Q: The target is an extradiol dioxygenase from Bacillaceae, possibly one domain of it. The starting binder is a nanobody of 117 residues, numbered here straight along the chain rather than by an antibody scheme.
Target: MAFTSKNIFINLPVVDLEKSTNFFKELGFEINPQFSDETTSCMIISDHIYAMIMIEESFKGFSKKEIVNTTTSAEAIFCLSAESRDQVDKLVKKALTNGGKPYNDPLDHGFMYIWGFQDVDGHLWEVVYMYEDDEMNQQ
Starting nanobody: EVQLVESGGGLVQPGGSLRLSCVGSGRTFSILKMGWYRQAPGQEPEFLARITRRGTTEYADSVKGRFTISRDLAKSTVYLQMDYLKPEDTAVYYCNAILSLIPYEAWGQGTQVTVSS

Structure prediction before any mutation:
């Protein structure tokens, strides 16, 4: 039997919690204040997907590891699905105008449209729209 | 992975004082906040007080000025000082912890506080 899991809780280090929290709120993500404090913000991505963004001291305490230097190295790429090509563009453009940095150019692979950004801490995000079957036939 | 054990409950006369303690054990580094709730029979749980790792406090209006939350970080312990107790304060008092790695609450087993003559 294959293992399955209902939820994922992604834990990410940030340098300035208030700045990072505001960045994601500007993108339209909600914060659950019950599970947030001065050191951690509980960011809701969807019903079963959360990002717990936290100050670096806390993250190092849990992981017992050094934090990746995002100016020279990558930790991971977080790819989020979108409901339309327009939603991809809106989210990424909002990130780039609210303190995020460019990461790549928008790319149309024929079966999907994808674009990415770096958040204010240099974490890598991509947003993807998977075309419907009839849309794929027009490419 | 976090266990909470309350103590200090008991019988006290109206106008009296009582101090509750809650000791956390296990992965206490993961605790963001600790707090106190109470529940009388047939009632919904009532929030009383909460304190963060950095010492920021919050109180329910019903107990503000009578109850004081404090903590000892080194011992992973939170306290509730209850003054000017009234019969209406009779309830089971629960310690609660909010964790940082997941949006989860850990609860103690509760301690009975009874205020009567």
């Amino acid at each position: 039997m294959a293992f399955t899991s209902k939820n994922i809780f992604i834990n990410l280090p940030v340098v300035d919690l208030e700045k990072s929290t505001n960045f994601f709120k500007e993108l339209g993500f909600e914060i659950n204040p019950q599970f947030s404090d001065e050191t951690t913000s509980c960011m809701i991505i969807s019903d079963h997907i959360y990002a717990m963004i936290m100050i670096e001291e806390s993250f190092k305490g849990f992981s017992k590891k050094e934090i990746v230097n995002t100016t020279t190295s990558a930790e991971a790429i977080f790819c989020l699905s979108a409901e339309s090509r327009d939603q991809v563009d809106k989210l990424v453009k909002k990130a780039l105008t609210n303190g995020g940095k460019p990461y790549n150019d928008p790319l149309d692979h024929g079966f999907m449209y994808i674009w990415g950004f770096q958040d204010v801490d240099g974490h890598l995000w991509e947003v993807v729209y998977m075309y419907e079957d009839d849309e794929m036939n027009q490419q | 992975e976090v266990q909470l054990v309350e103590s200090g409950g008991g019988l006290v006369q109206p106008g009296g004082s009582l101090r509750l303690s809650c000791v956390g054990s296990g992965r206490t580094f993961s605790i963001l906040k600790m707090g106190w709730y109470r529940q009388a029979p047939g009632q919904e749980p009532e929030f009383l007080a909460r304190i963060t790792r950095r010492g920021t406090t919050e109180y329910a209006d019903s107990v503000k000025g009578r109850f004081t939350i404090s903590r000892d970080l080194a011992k992973s312990t939170v306290y509730l000082q209850m003054d000017y107790l009234k019969p209406e304060d009779t309830a089971v008092y629960y310690c609660n912890a909010i964790l940082s790695l997941i949006p989860y609450e850990a609860w103690g087993q509760g301690t009975q506080v009874t205020v009567s003559s």
Which part of the target does the nanobody sit on?

A: A greasy patch with a polar, acidic rim. Strands supply the target's F9, N11, T40, C42, Y50, M52 and M54, a helix supplies F62, and the loop from P33 to T39 includes F35, D37 and E38. In the starting model, CDR1 reaches F62 and the loop, CDR2 meets E38, and CDR3 covers F9, F35 and F62. Nothing here was measured: both structures and outcomes come from a prediction model, and real binding is unknown.

Q: The first candidate carries R54T/L101R. In CDR2, R54 lies against the target's E38. In CDR3, L101 touches F62, and its backbone hydrogen-bonds to N11. What happens?

A: It comes out ahead in the prediction and becomes the incumbent. R101 keeps both of L101's contacts and adds a side-chain hydrogen bond to N11, while T54 hydrogen-bonds to E38. A likely reason is that arginine offers polar N11 a partner that leucine cannot, though the two mutations were not separated.

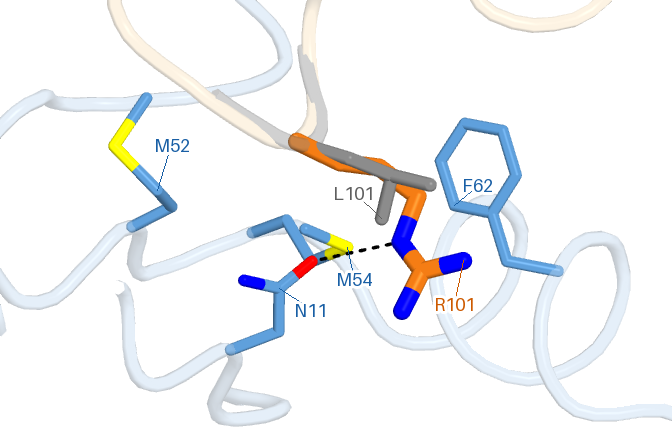
Close-up of L101R, old side chain gray and new one orange, with the target's N11, M52, M54 and F62 in blue. Here and below, any dashes link polar atoms that lie close in one sampled model; the discussion ignores those that don't recur across predictions.

Q: Next, T52R/T56I/I98Y/R101Y on that incumbent. T52 and T56 both hydrogen-bond to the target's E38, I98 covers F35, and R101 holds N11 and touches F62. How does this one fare?

A: The predicted effect is strongly negative, so the incumbent stays. The model places the candidate too uncertainly for its new contacts to be read. One plausible factor is that isoleucine at 56 has no side-chain group to hydrogen-bond with E38, but four mutations came together and none can be singled out.

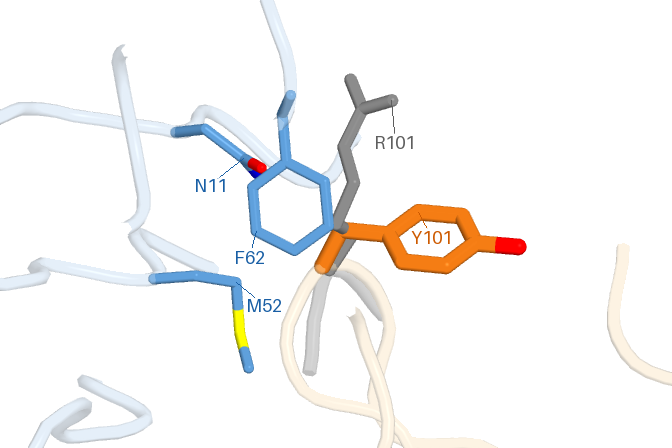
Close-up of R101Y, with the target's N11, M52 and F62.

Q: Now F29S/I98L/I102Y/Y104F. F29 lies on the target's F62, I98 on F35 and I102 on F9, while Y104 only grazes F35. Is the exchange favorable?

A: Yes, this candidate is superior by the score and is the new incumbent. S29 keeps only a trace of contact with F62, and E105 loses a hydrogen bond to Q34. In return, L98 touches Q34 as well as F35, Y102 stays on F9, and F104 reaches F9 too. Two aromatic rings against F9 probably suit that greasy spot, though the gain belongs to the set.

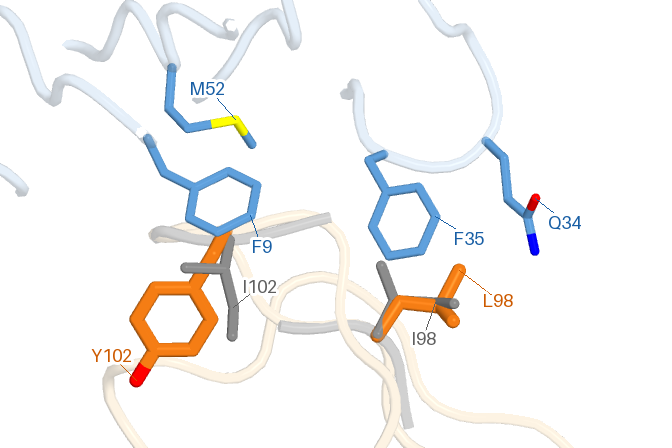
Close-up of I98L and I102Y, with the target's F9, Q34, F35 and M52.

Q: The next candidate has L32V/L98Q. L32, in CDR1, rests on the target's F35, S36 and D37; L98 covers Q34 and F35. What does the model say?

A: The modelled interaction gets much weaker, and the incumbent holds. V32 keeps only D37 and Q98 only F35, although E105 regains its hydrogen bond to Q34. The likely cost is lost greasy surface near F35, since valine is smaller than leucine and glutamine is polar.

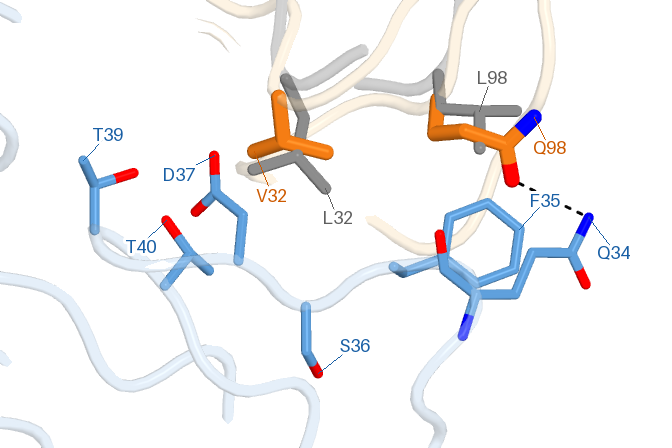
Close-up of L32V and L98Q, with the target's Q34, F35, S36, D37, T39 and T40.

Q: What about T52D/R101D/Y102N/F104Y? T52 now only brushes the target's E38, R101 bonds to N11 and touches F62, and Y102 and F104 both lie on F9.

A: It falls far behind in the prediction, leaving the incumbent in place. The pose is too unsure to give trustworthy contacts. Aspartate at 52 would bring a negative charge towards the acidic E38, which may contribute, but the four mutations cannot be told apart.

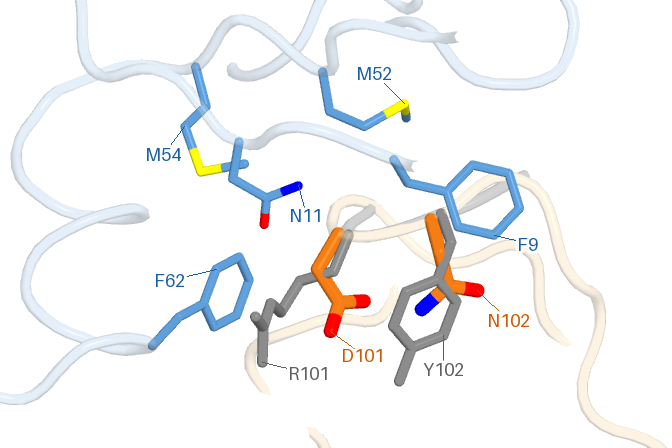
Close-up of R101D and Y102N, with the target's F9, N11, M52, M54 and F62.

Q: S30R/S100E comes next. S30 makes slight contact with the target's F62, and S100 lightly touches T40, M52, M54 and F62. Do charged side chains help here?

A: By the score, this candidate is far inferior to the incumbent, which remains. R30 finds no lasting contact. E100 does lie more fully on F62, and L32 gains T40, yet neither rescues the result. Placing a negative charge among mostly greasy residues is a probable cost.

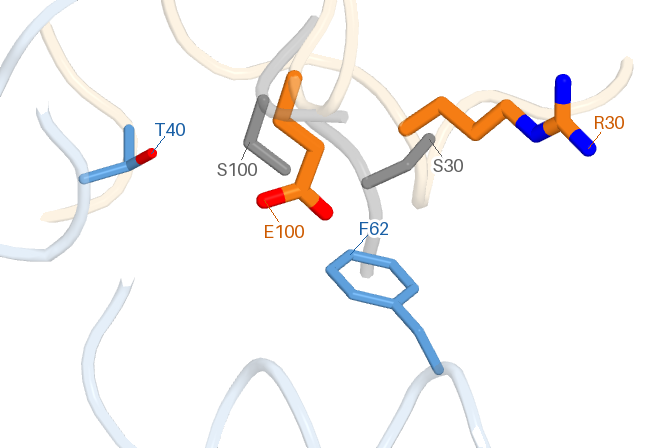
Close-up of S100E and S30R, with the target's T40 and F62.

Q: Consider L98G/L99Y. L98 covers the target's Q34 and F35, while its neighbor L99 just grazes F35. Where does that lead?

A: The candidate comes out behind, plainly though not drastically, and the incumbent is kept. Neither new residue holds a lasting contact. T52 gains D37, S100 settles on F62 and R101 makes more contact with N11, without making up the difference. Glycine has no side chain to cover F35, which probably matters.

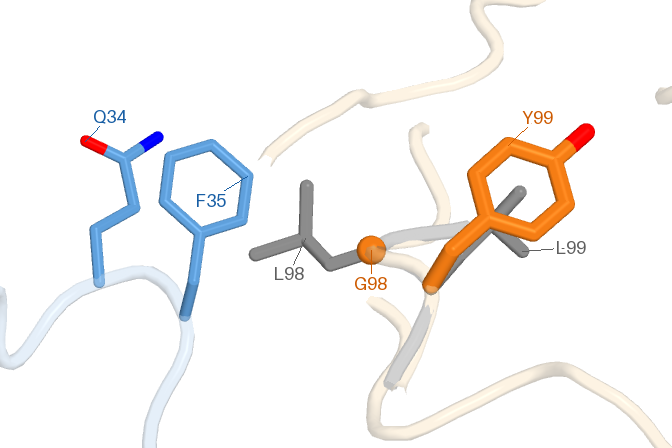
Close-up of L98G and L99Y, with the target's Q34 and F35.

Q: S29G/R50K is a gentler-looking pair. S29 barely reaches the target's F62, and R50, in CDR2, barely reaches Q34. Does anything change?

A: The predicted effect is negative, so the incumbent carries on. G29 still grazes F62, K50 loses its slight hold on Q34, and E105 gains a hydrogen bond to Q34. These small shifts do not explain the result.

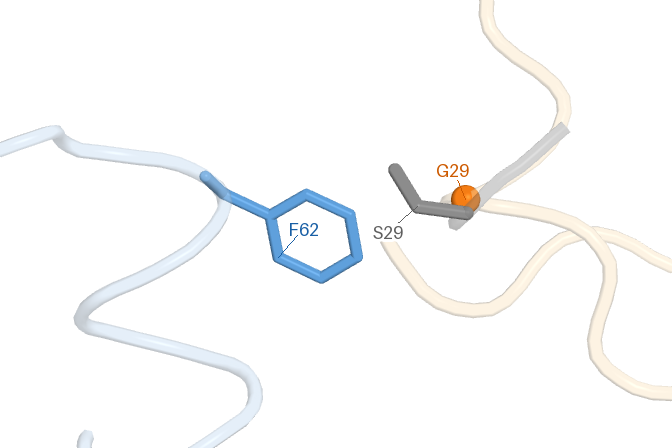
Close-up of S29G, with the target's F62.

Q: Then T52S/S100V/P103L/F104H. T52 and S100 make only light contacts, to the target's E38 and to T40, M52, M54 and F62 respectively. P103 touches F9, F35 and Y50, and F104 lies on F9. Is there a gain?

A: No; the modelled interaction gets weaker, and the incumbent stands. V100 settles on T40 and F62, and L103 adds C42 and M52. But H104 leaves F9 for a faint touch on F35, Y102 also loses F9, and R101 loses its backbone hydrogen bond to N11. Histidine, more polar than phenylalanine, may suit F9 poorly.

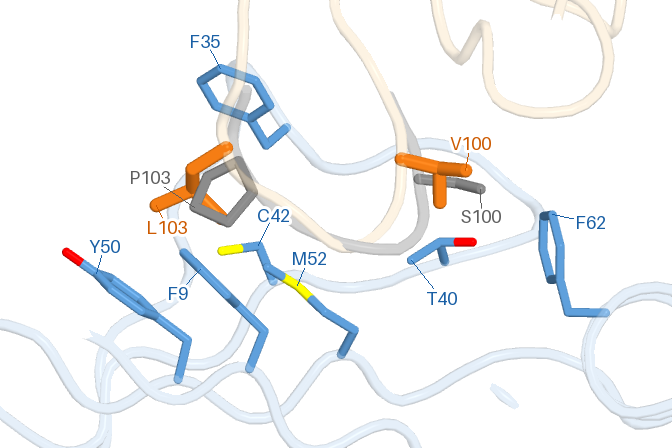
Close-up of P103L and S100V, with the target's F9, F35, T40, C42, Y50, M52 and F62.

Q: The next candidate is K33Q/P103I. K33's side chain hydrogen-bonds to the backbone of the target's P33, Q34 and S36; P103 touches F9, F35 and Y50. What is the verdict?

A: It lands far behind, and the incumbent is unchanged. No contacts can be read reliably from the pose. Glutamine lacks lysine's positive charge beside an acidic loop, a possible reason, but the isoleucine may be equally to blame.

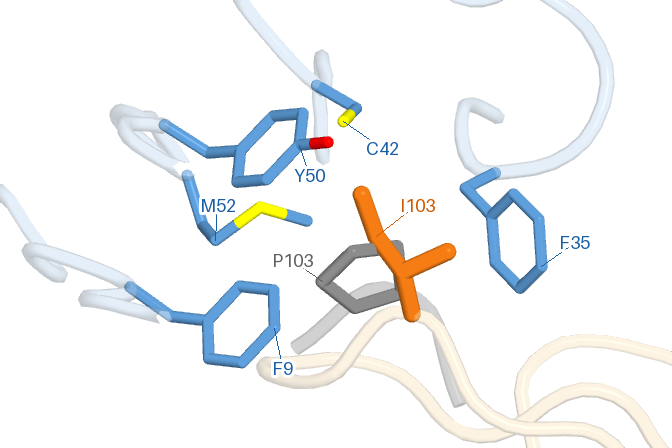
Close-up of P103I, with the target's F9, F35, C42, Y50 and M52.

Q: How about S30D/L99M? S30 has only a slight contact with the target's F62, and L99 only a slight one with F35.

A: This one is superior by the score and replaces the incumbent. D30 and M99 make the same faint contacts as the residues they replace, so the contacts do not explain the gain, nor which mutation brings it.

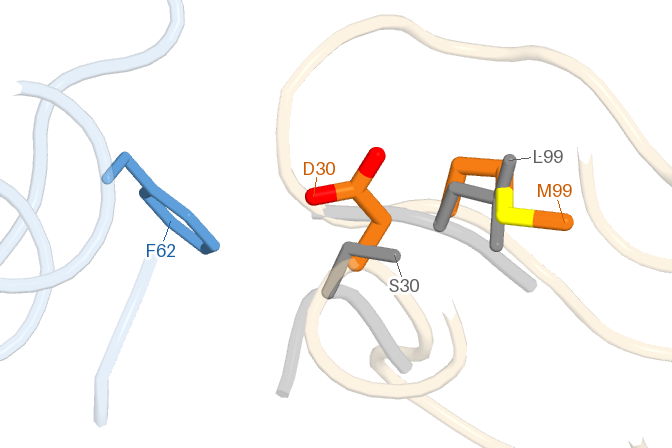
Close-up of S30D and L99M, with the target's F62.

Q: On this new incumbent, take L32F/S100N/Y102K/F104N. L32 lies on the target's F35, S36 and D37, S100 lightly touches T40, M52, M54 and F62, and Y102 and F104 share F9. What follows?

A: The predicted effect is heavily negative, and the incumbent stays. F32 adds T40, N100 sits on F62 and K102 keeps F9. However, N104 slips from F9 to a graze on F35, K33 loses its bond to P33, and R101 its backbone bond to N11. Small, polar asparagine is probably a poor substitute for phenylalanine at F9.

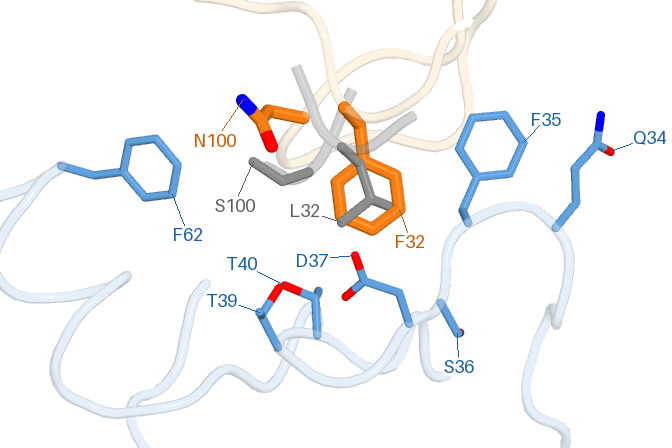
Close-up of L32F and S100N, with the target's Q34, F35, S36, D37, T39, T40 and F62.

Q: K33E/R101Q swaps two basic residues. K33 holds the backbone of the target's P33, Q34 and S36; R101 bonds to N11 and touches F62. What does the prediction show?

A: A candidate far behind the incumbent, which is retained. The pose is too doubtful to describe new contacts. Glutamate at 33 would set a negative charge near D37 and E38, a likely source of repulsion, though R101Q may also contribute.

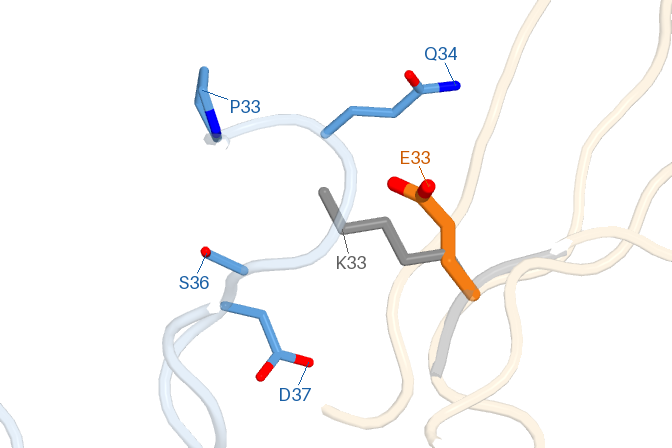
Close-up of K33E, the variant laid onto the earlier design's pose, with the target's P33, Q34, S36 and D37.

Q: Try L32S/P103W. L32 rests on the target's F35, S36 and D37, and P103 on F9, F35 and Y50. Does the model accept the pair?

A: The modelled interaction becomes far weaker, and the incumbent keeps its place. Again, no contacts can be trusted. Serine, small and polar, offers little greasy surface to F35, which may be part of the problem; the tryptophan's share is unknown.

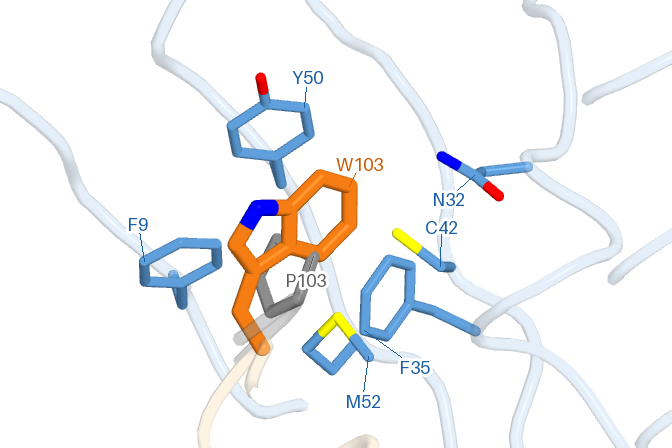
Close-up of P103W, with the target's F9, N32, F35, C42, Y50 and M52.

Q: L32K/F104I puts a positive charge close to the target's D37. L32 touches F35, S36 and D37, and F104 lies on F9. Is that rewarded?

A: Not in the prediction, where it is far inferior to the incumbent, which stays. K32 does form a salt bridge with D37 and a hydrogen bond to T40 while keeping F35, and I104 stays on F9. The contacts therefore don't account for the loss; a charge placed against greasy F35 may carry a cost they don't show.

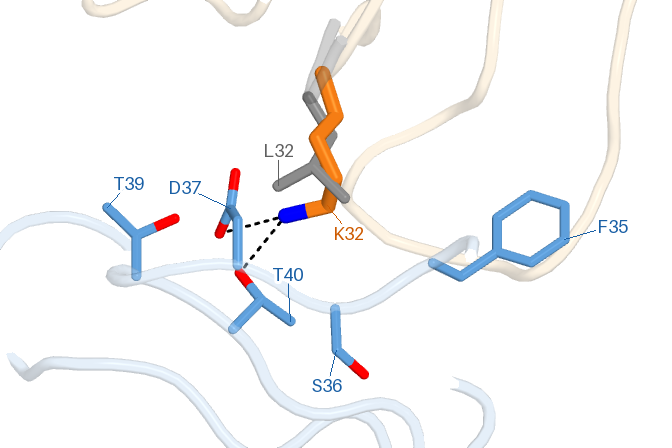
Close-up of L32K, with the target's F35, S36, D37, T39 and T40.

Q: L32F/K33D/S100T/R101D changes both loops. L32 sits on the target's F35, S36 and D37, K33 holds the loop's backbone, S100 makes light contacts, and R101 bonds to N11. The outcome?

A: Far behind once more, with the incumbent untouched and no reliable contacts to read. Two positive charges become negative near an acidic rim, which probably hurts, but the four mutations cannot be separated.

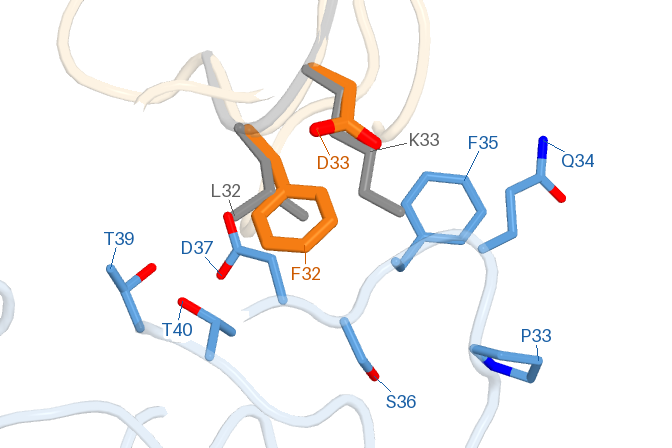
Close-up of L32F and K33D, the variant laid onto the earlier design's pose, with the target's P33, Q34, F35, S36, D37, T39 and T40.

Q: And R101G/P103L? R101 bonds to the target's N11 through backbone and side chain and touches F62; P103 covers F9, F35 and Y50.

A: The predicted effect is strongly negative, so the incumbent remains. L103 keeps all three of its contacts, but G101 only grazes F9, N11, M52 and F62, and F104 comes off F9. Glycine has no side chain to bond with N11, a likely part of the loss.

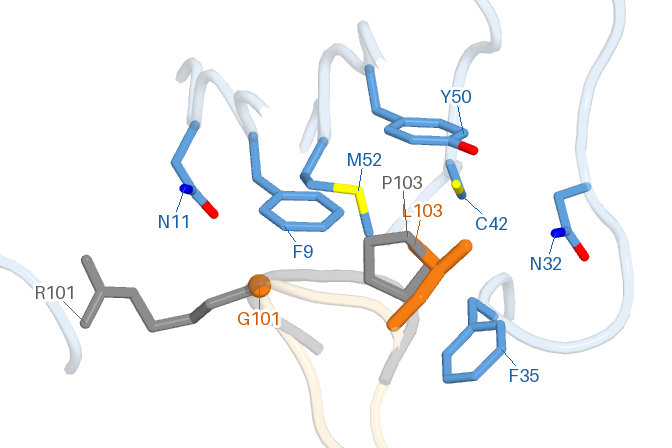
Close-up of P103L and R101G, with the target's F9, N11, N32, F35, C42, Y50 and M52.

Q: Which design is best overall, then?

A: The candidate with S30D/L99M, which also carries R54T/L101R and F29S/I98L/I102Y/Y104F. It comes out far ahead of the starting design in the prediction, with moderate confidence in the modelled interface.
Final nanobody: EVQLVESGGGLVQPGGSLRLSCVGSGRTSDILKMGWYRQAPGQEPEFLARITRTGTTEYADSVKGRFTISRDLAKSTVYLQMDYLKPEDTAVYYCNALMSRYPFEAWGQGTQVTVSS

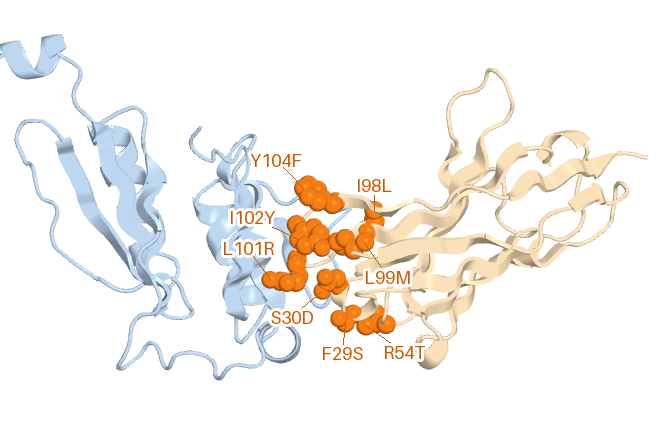
The whole final complex, target pale blue and nanobody pale orange, with side chains that differ from the start as orange spheres.

Q: What does this target want from a binder?

A: The predictions favor a greasy CDR3 with one basic, hydrogen-bonding residue. Position 101 carries much of the interface: arginine bonds to the target's N11, and every candidate replacing it with tyrosine, aspartate, glutamine or glycine falls far behind. Aromatic side chains suit 102 and 104, over F9; candidates with asparagine or lysine at 102, or histidine, asparagine or isoleucine at 104, all lose ground. Leucine suits 98, against F35, better than glutamine or glycine. Proline is best kept at 103, since leucine, isoleucine and tryptophan all appear in losing candidates.

In CDR1, the predictions favor leucine at 32 and lysine at 33, whose side chain holds the loop's backbone. Avoid acids at 33, and don't count on a salt bridge to D37 to pay for losing L32. In CDR2, small threonines at 54 and 56 can hydrogen-bond to E38. At 100, glutamate, valine, asparagine and threonine all came in losing candidates, so serine is the safer choice.

Most of these mutations were tried in groups, so each lesson about a single position is a lean, not a proof. The gain with S30D/L99M also shows that contacts alone do not explain every prediction.